Mutating a nanobody against the UPF0235 protein DRP83_01880

The starting design is a 118-residue nanobody that sits against the strands and loops of its target, the UPF0235 protein DRP83_01880 from a Planctomycetota bacterium. Every structure here is computed, and every verdict rests on prediction rather than on measured affinity.

Target sequence: MKDIDKLDIRDVPGGAVVAVKVTANSSRDKVLGVLGGALKIATATAPERGRANRAIAEILARSLGVSRRDVAVSAGLTSPHKEFTVSGISAGWLREKLEQV

Starting nanobody: QVQLQESGGGLVQAGGSLRLSCAASGTTFSIDTMGWYRQAPGKEREFVATIADDGRTNYADSVKGRFTISRDNAKNTVYLQMNSLKPEDTAVYYCAVLIPLLIVLYYWGQGTQVTVSS

Modelled complex:
Amino acid sequence: MKDIDKLDIRDVPGGAVVAVKVTANSSRDKVLGVLGGALKIATATAPERGRANRAIAEILARSLGVSRRDVAVSAGLTSPHKEFTVSGISAGWLREKLEQV
Amino acid sequence: QVQLQESGGGLVQAGGSLRLSCAASGTTFSIDTMGWYRQAPGKEREFVATIADDGRTNYADSVKGRFTISRDNAKNTVYLQMNSLKPEDTAVYYCAVLIPLLIVLYYWGQGTQVTVSS
């Protein structure tokens, strides 16, 4: 993935956090790339609170090869500018995995 | 409010061992992930090890085979057994706790100093 070194990923207690920018009501679910320090993700789900967050968590879990239970929104619950936490892994691991997407 | 109480840090000679402990209190929620991180002078805090509530573990490559993380779920306590210590292990070690609610909550401990002399 281009510009992965510019992606805002950091260690937090018990996991790693990635900045995400969400585009809802897209034609499909897809990781679009890195822009402005955030991972851009499109989802076909409506922008209603909760539904987009669950869809993004699922997209991330599949892309990273981790359990859905290990991915959750941790900031920006109702904003297109969000943070998602992946439990139990380091920021370095998360960056390596996202490079392969 | 989650409170983290760390203990077990100190000064040890290279090749020696220390055991760190961290008890979490002030919550009735299940703690999903507990872990240890460290920060050496002039460096960013770095991942050391984590343990999930089901016992799954992850370790930084630099500590694999030397450090062992474990937890006691009845006491909400996480441990780090540090063997074959090296001067480069010198750092402040931080306990970490993650609680999966509607939005993820996470907490750092205050840190405990580990100093490994050559």
């Amino acid at each position: 993935m281009k510009d992965i070194d510019k992606l805002d990923i950091r260690d937090v207690p018990g996991g790693a956090v990635v900045a995400v920018k969400v585009t809802a009501n897209s034609s499909r679910d897809k990781v679009l790339g890195v822009l402005g320090g955030a991972l851009k993700i499109a989802t076909a789900t409506a922008p209603e609170r909760g539904r987009a967050n669950r869809a993004i968590a699922e997209i991330l879990a599949r892309s990273l090869g981790v359990s859905r239970r290990d991915v959750a929104v941790s900031a920006g619950l109702t904003s297109p500018h969000k943070e998602f936490t992946v439990s139990g892994i380091s920021a370095g691991w998360l960056r390596e995995k996202l490079e392969q997407v | 409010q989650v409170q983290l109480q760390e203990s077990g840090g100190g000064l040890v000679q290279a090749g020696g061992s220390l055991r760190l402990s961290c008890a979490a209190s002030g919550t009735t929620f299940s703690i999903d992930t507990m872990g240890w991180y460290r920060q050496a002078p002039g460096k960013e805090r770095e991942f050391v090890a984590t343990i999930a509530d089901d016992g799954r573990t992850n370790y930084a490559d630099s500590v694999k085979g030397r450090f062992t993380i474990s937890r006691d779920n009845a006491k909400n306590t996480v441990y780090l057994q540090m063997n074959s210590l090296k001067p480069e292990d010198t750092a402040v070690y931080y306990c970490a706790v993650l609680i999966p609610l509607l939005i993820v909550l996470y907490y750092w401990g205050q840190g405990t100093q580990v100093t490994v002399s050559s």

Numbering runs sequentially along each chain, with no antibody scheme. The nanobody's Y37 hydrogen-bonds to the backbone of target V12, G14 and G15, while its T33, A96, L98, Y106 and W108 gather around the same stretch. Its T50 and N58 hydrogen-bond to the backbone of target G88, and its F47 rests on target S90. Binder D32, D53 and D54 form salt bridges with target R69, and binder R56 pairs with target D70. From CDR3, I103 and V104 reach target S74.

All mutations are in the nanobody. Each mutant is made from the incumbent, the best design so far, and compared with it.

Q: Y106, in CDR3, lies against target V12 and P13. Does Y106I strengthen or weaken the modelled complex?

A: It weakens it greatly, and the nanobody can no longer be placed reliably. Isoleucine is hydrophobic, but its branching close to the backbone may fit poorly here. The starting design stays.

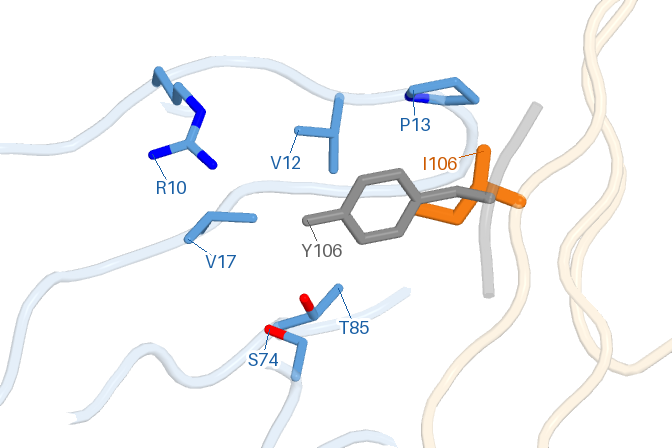
Y106I near target V12 and P13, with the old side chain gray, the new one orange and target residues blue. Each close-up shows one of several predicted models, with close polar atoms joined by dashes; a bond that most other predictions lack is treated as absent in the text.

Q: D53, in CDR2, forms a salt bridge with target R69, and V104 touches target S74. Does D53L+V104F enhance predicted binding?

A: No, it reduces predicted binding and leaves the pose uncertain. Leucine cannot make the salt bridge, and phenylalanine may crowd the target strand, but the two effects cannot be separated. Neither mutation is kept.

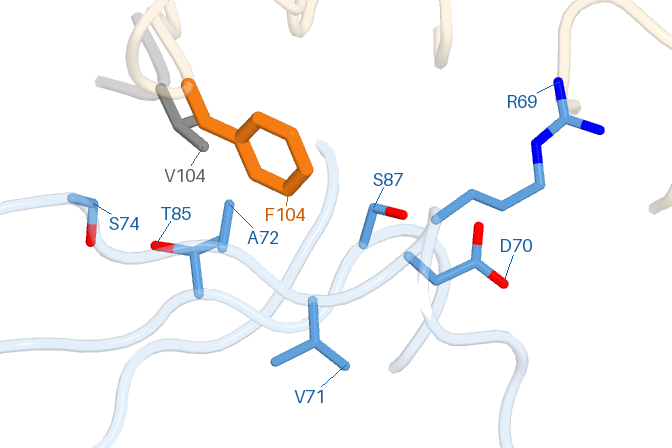
V104F with nearby target residues, including A72, S74 and T85.

Q: Y106S replaces the tyrosine lying on target V12 and P13 with serine. Is it predicted to strengthen or weaken binding?

A: It is predicted to strengthen binding, and this mutant becomes the incumbent. S106 touches P13 but no longer V12. The ring is evidently dispensable, and a small polar side chain may sit more easily beside the proline.

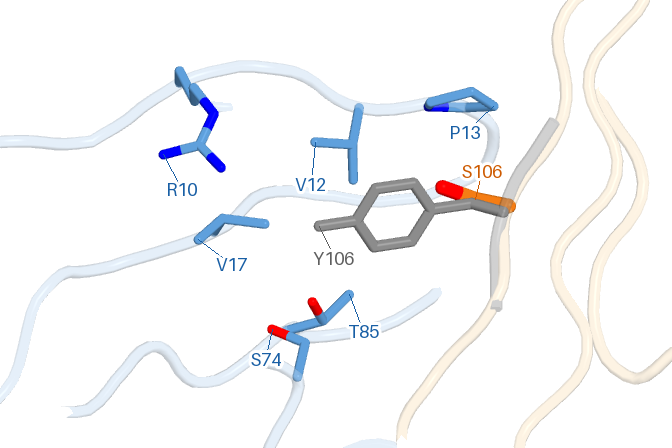
Y106S beside target V12 and P13.

Q: R56, in CDR2, pairs with target D70 but also lies near the like-charged target R69. Does R56Q strengthen or weaken the computed complex?

A: It weakens it sharply, leaving no dependable pose, and is dropped. Neutral glutamine gives up both the attraction and the repulsion, which suggests that the bridge to D70 is worth more than the closeness to R69 costs.

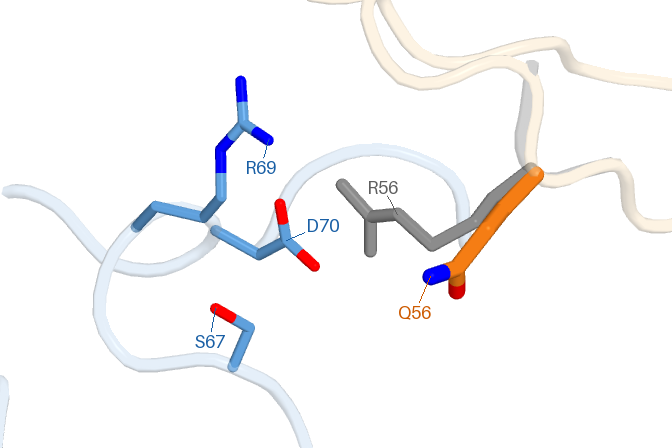
R56Q laid onto the earlier design's pose, near target S67, R69 and D70.

Q: I103, in CDR3, rests against S74 on a target strand. Does I103R enhance binding in the model?

A: No, predicted binding falls steeply and the docking becomes uncertain. A long, charged side chain probably suits this uncharged patch poorly. I103 stays.

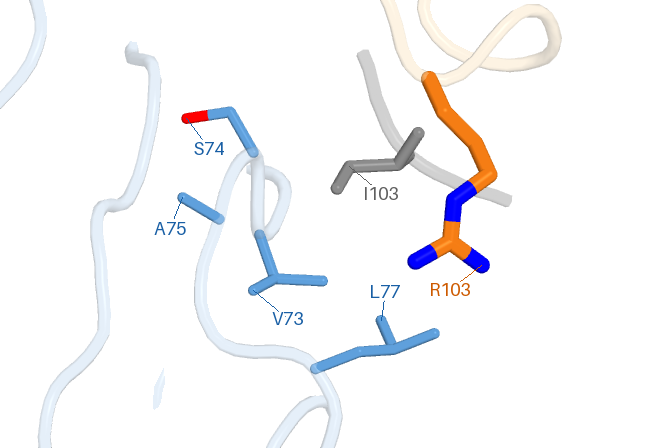
I103R laid onto the earlier design's pose, near target V73, S74, A75 and L77.

Q: T33, in CDR1, touches target G14, while A52, in CDR2, makes no lasting contact. Is T33V+A52F predicted to strengthen or weaken binding?

A: It is predicted to strengthen binding greatly, and both mutations enter the incumbent. V33 touches target G14 and G88, and F52 lies against target D70, S87 and G88. Glycines leave the backbone exposed, so nonpolar side chains can plausibly settle close against it. How the gain divides between the two mutations is unknown.

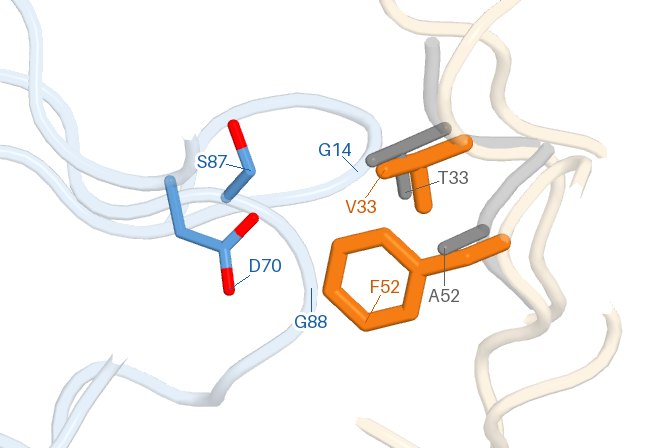
T33V+A52F with target G14, D70, S87 and G88.

Q: V33 now sits against target G14 and G88. Does V33Y strengthen or weaken the predicted complex?

A: It weakens it severely, and no trustworthy pose emerges. The space between the two target loops probably fits valine but not a large ring. V33 remains.

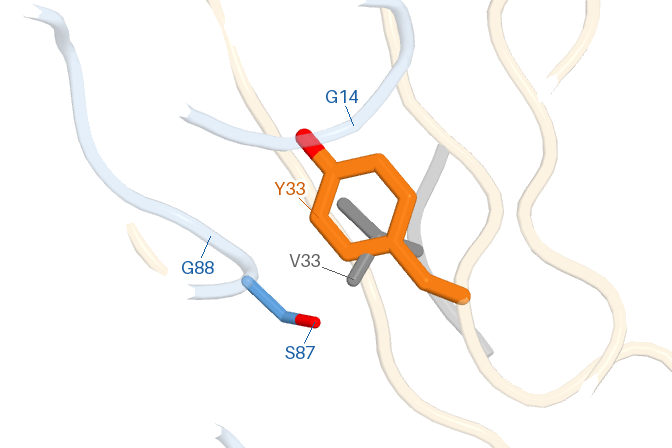
V33Y near target G14, S87 and G88.

Q: L102, in CDR3, only grazes target V73. Does L102E enhance predicted binding?

A: No, predicted binding is essentially unaltered, so the incumbent stands. E102 grazes V73 just as lightly. The position is probably exposed enough to carry a charge without consequence.

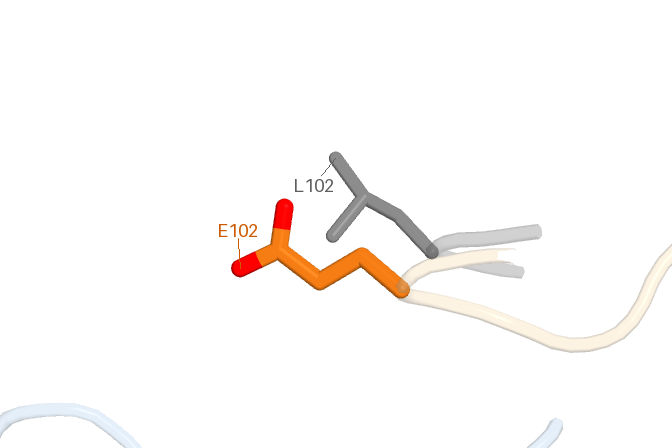
L102E, with no target residue close enough to draw.

Q: L105, also in CDR3, has no regular contact with the target. Is L105K predicted to strengthen or weaken binding?

A: Neither; predicted binding stays about the same, and the mutation is not kept. K105 also stays clear of the target, which likely explains the indifference. Binder I103 picks up a contact with target S74, to no evident benefit.

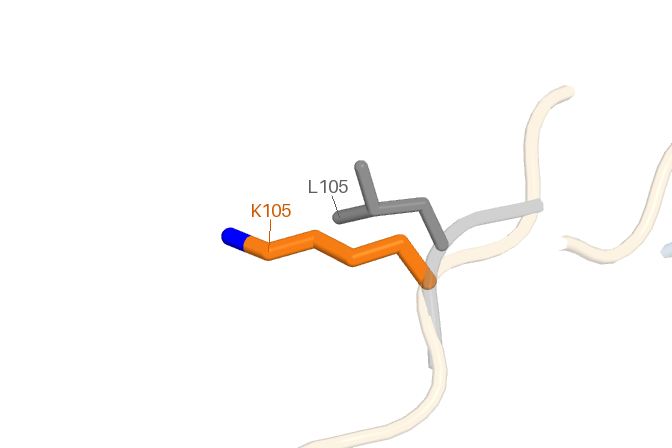
L105K, with no target residue near enough to be shown.

Q: D54, in CDR2, forms a salt bridge with target R69. Does D54E strengthen or weaken the modelled complex?

A: It does neither, and D54 is retained. E54 makes the same bridge, presumably because the flexible arginine can meet an acid of either length.

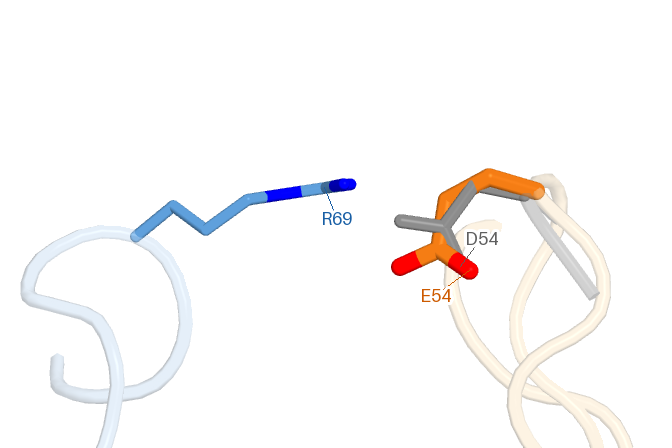
D54E with target R69.

Q: S106 touches target P13. Does S106V enhance computed binding?

A: No, it reduces computed binding, although V106 touches both V12 and P13. The added contact does not explain the loss. Valine branches near the backbone, as isoleucine does, so that shape may be unwelcome here. Serine stays.

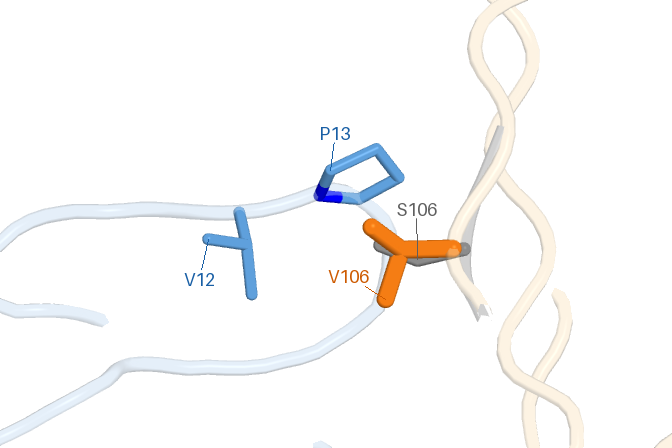
S106V beside target V12 and P13.

Q: P100, in CDR3, has no consistent contact with the target. Is P100K predicted to strengthen or weaken binding?

A: It is predicted to strengthen binding, and K100 joins the incumbent. The lysine hydrogen-bonds to the backbone of target R69. Its reach and its hydrogen-donating amine probably account for the gain, though removing proline may also relax the loop.

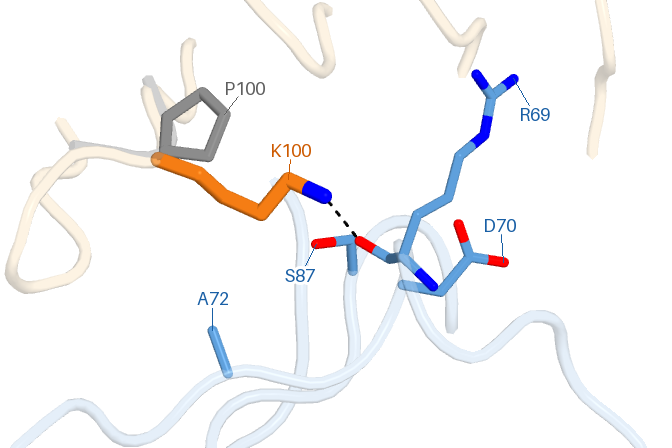
P100K with target R69, D70, A72 and S87.

Q: R56 still bridges to target D70 near R69, and L98, in CDR3, lies on target G14. Does R56G+L98I strengthen or weaken the predicted complex?

A: It weakens it greatly, and both mutations are discarded. G56 loses hold of the target, while I98 touches G14 and S87. Elsewhere in the binder, K100 gains a salt bridge with target D70, and I103 replaces V104 against target S74. Given R56Q, losing the arginine is a likely cause, but L98I may contribute.

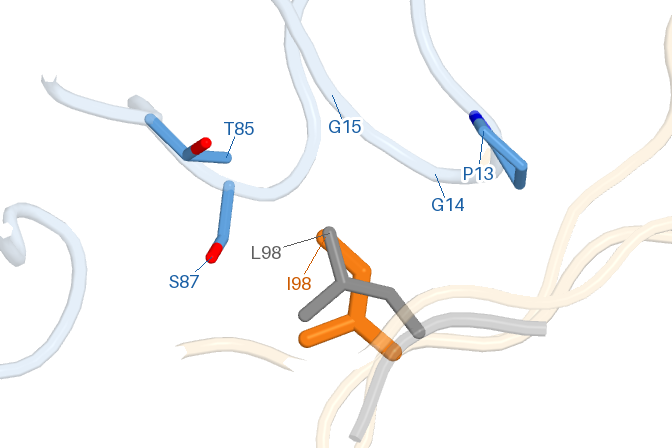
L98I near target P13, G14, G15, T85 and S87.

Q: V33 contacts target G14 and G88, and S106 contacts target P13. Does V33L+S106D enhance predicted binding?

A: No, it reduces predicted binding drastically, and the pose is unresolved. Leucine may be too large at 33, as tyrosine seemed to be, or aspartate may be uncomfortable beside the nonpolar proline. Either or both could be responsible, and the incumbent holds.

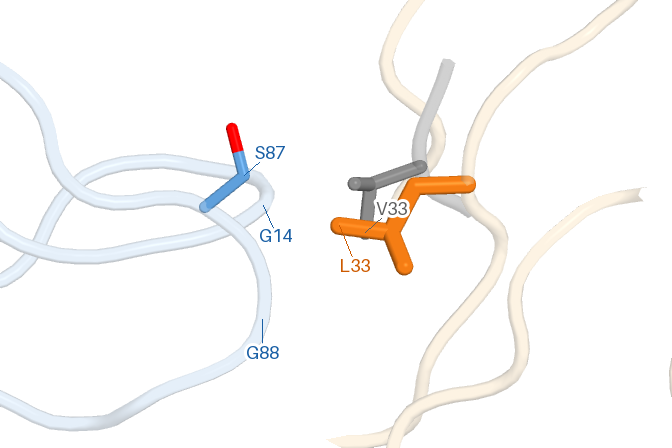
V33L near target G14, S87 and G88.

Q: V97, in CDR3, just brushes target P13. Is V97L predicted to strengthen or weaken binding?

A: Neither; predicted binding hardly moves, and V97 is kept. L97 brushes P13 too, so the extra carbon probably lies away from the interface.

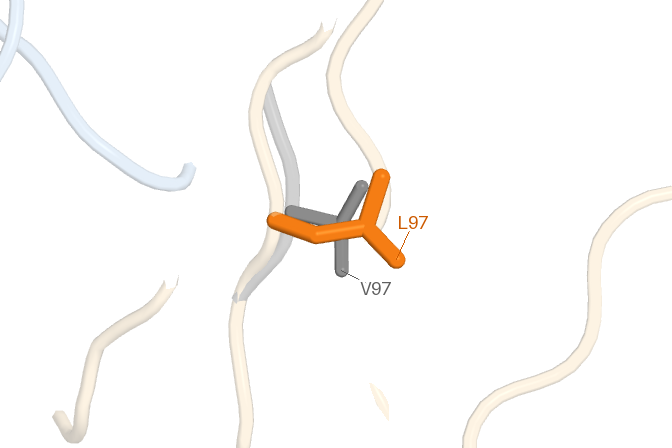
V97L, with no target residue within drawing range.

Q: In the present incumbent, L102 makes glancing contact with target V73 and L77. Does L102I strengthen or weaken the computed complex?

A: It does neither, and the incumbent is unchanged. I102 has no persistent target contact. Together with L102E, this suggests that the side chain here contributes little.

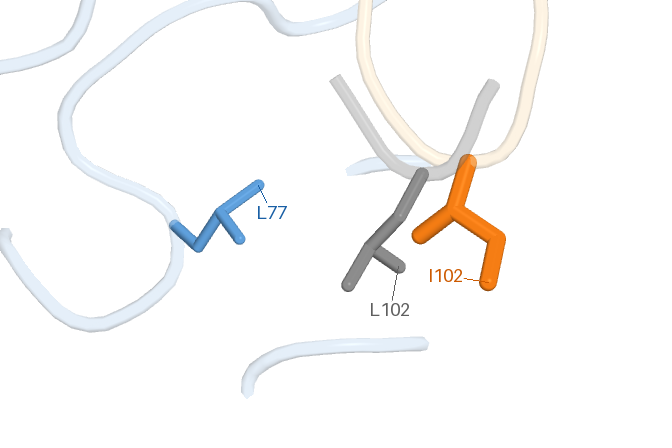
L102I near target L77.

Q: L98 rests on target G14. Does L98H enhance binding in the model?

A: No, it reduces predicted binding and is set aside. Yet H98 touches target G14 and S87 and hydrogen-bonds to S87 and to the backbone of P13 and G14. These contacts alone do not explain the decline. Burying a polar ring may cost more in lost bonds to water than the new bonds repay.

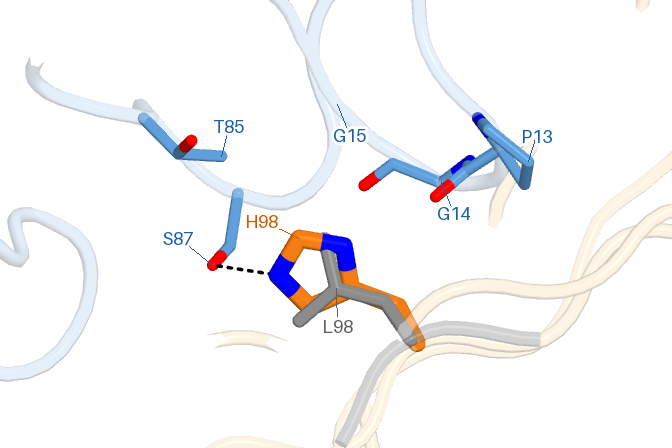
L98H with target P13, G14, G15, T85 and S87.

The best design overall carries T33V+A52F+P100K+Y106S. It is predicted to bind far better than the start, and its interface is modelled with confidence.

Final nanobody: QVQLQESGGGLVQAGGSLRLSCAASGTTFSIDVMGWYRQAPGKEREFVATIFDDGRTNYADSVKGRFTISRDNAKNTVYLQMNSLKPEDTAVYYCAVLIKLLIVLSYWGQGTQVTVSS

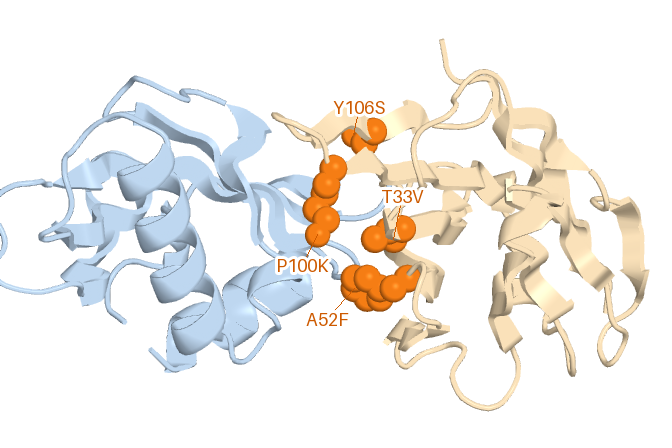
The whole final complex, with the target pale blue, the binder pale orange and the side chains that differ from the start as orange spheres.

The predictions favor a binder that covers the target's glycine loops with closely fitted, largely nonpolar side chains. That means compact V33 against target G14 and G88 together with aromatic F52 against D70, S87 and G88, and leucine rather than histidine at binder position 98. Beside target P13, serine at 106 does better than tyrosine, valine or isoleucine. The backbone hydrogen bonds from binder Y37, T50 and N58 and the contacts of F47, A96 and W108 are present in both the start and the final design, though no mutant tests them.

Around target R69 and D70, the predictions favor arginine at binder position 56, lysine at 100, and an acid of either length at 54. Nonpolar I103 and V104 complete the interface, finally resting on target L77 and on S74 and T85, respectively. Binder positions 97, 102 and 105 tolerate the changes tried but gain nothing from them. The models argue against removing R56, a large ring at 33, arginine at 103 and branched hydrophobic residues at 106, and against assuming that more contacts make a better design.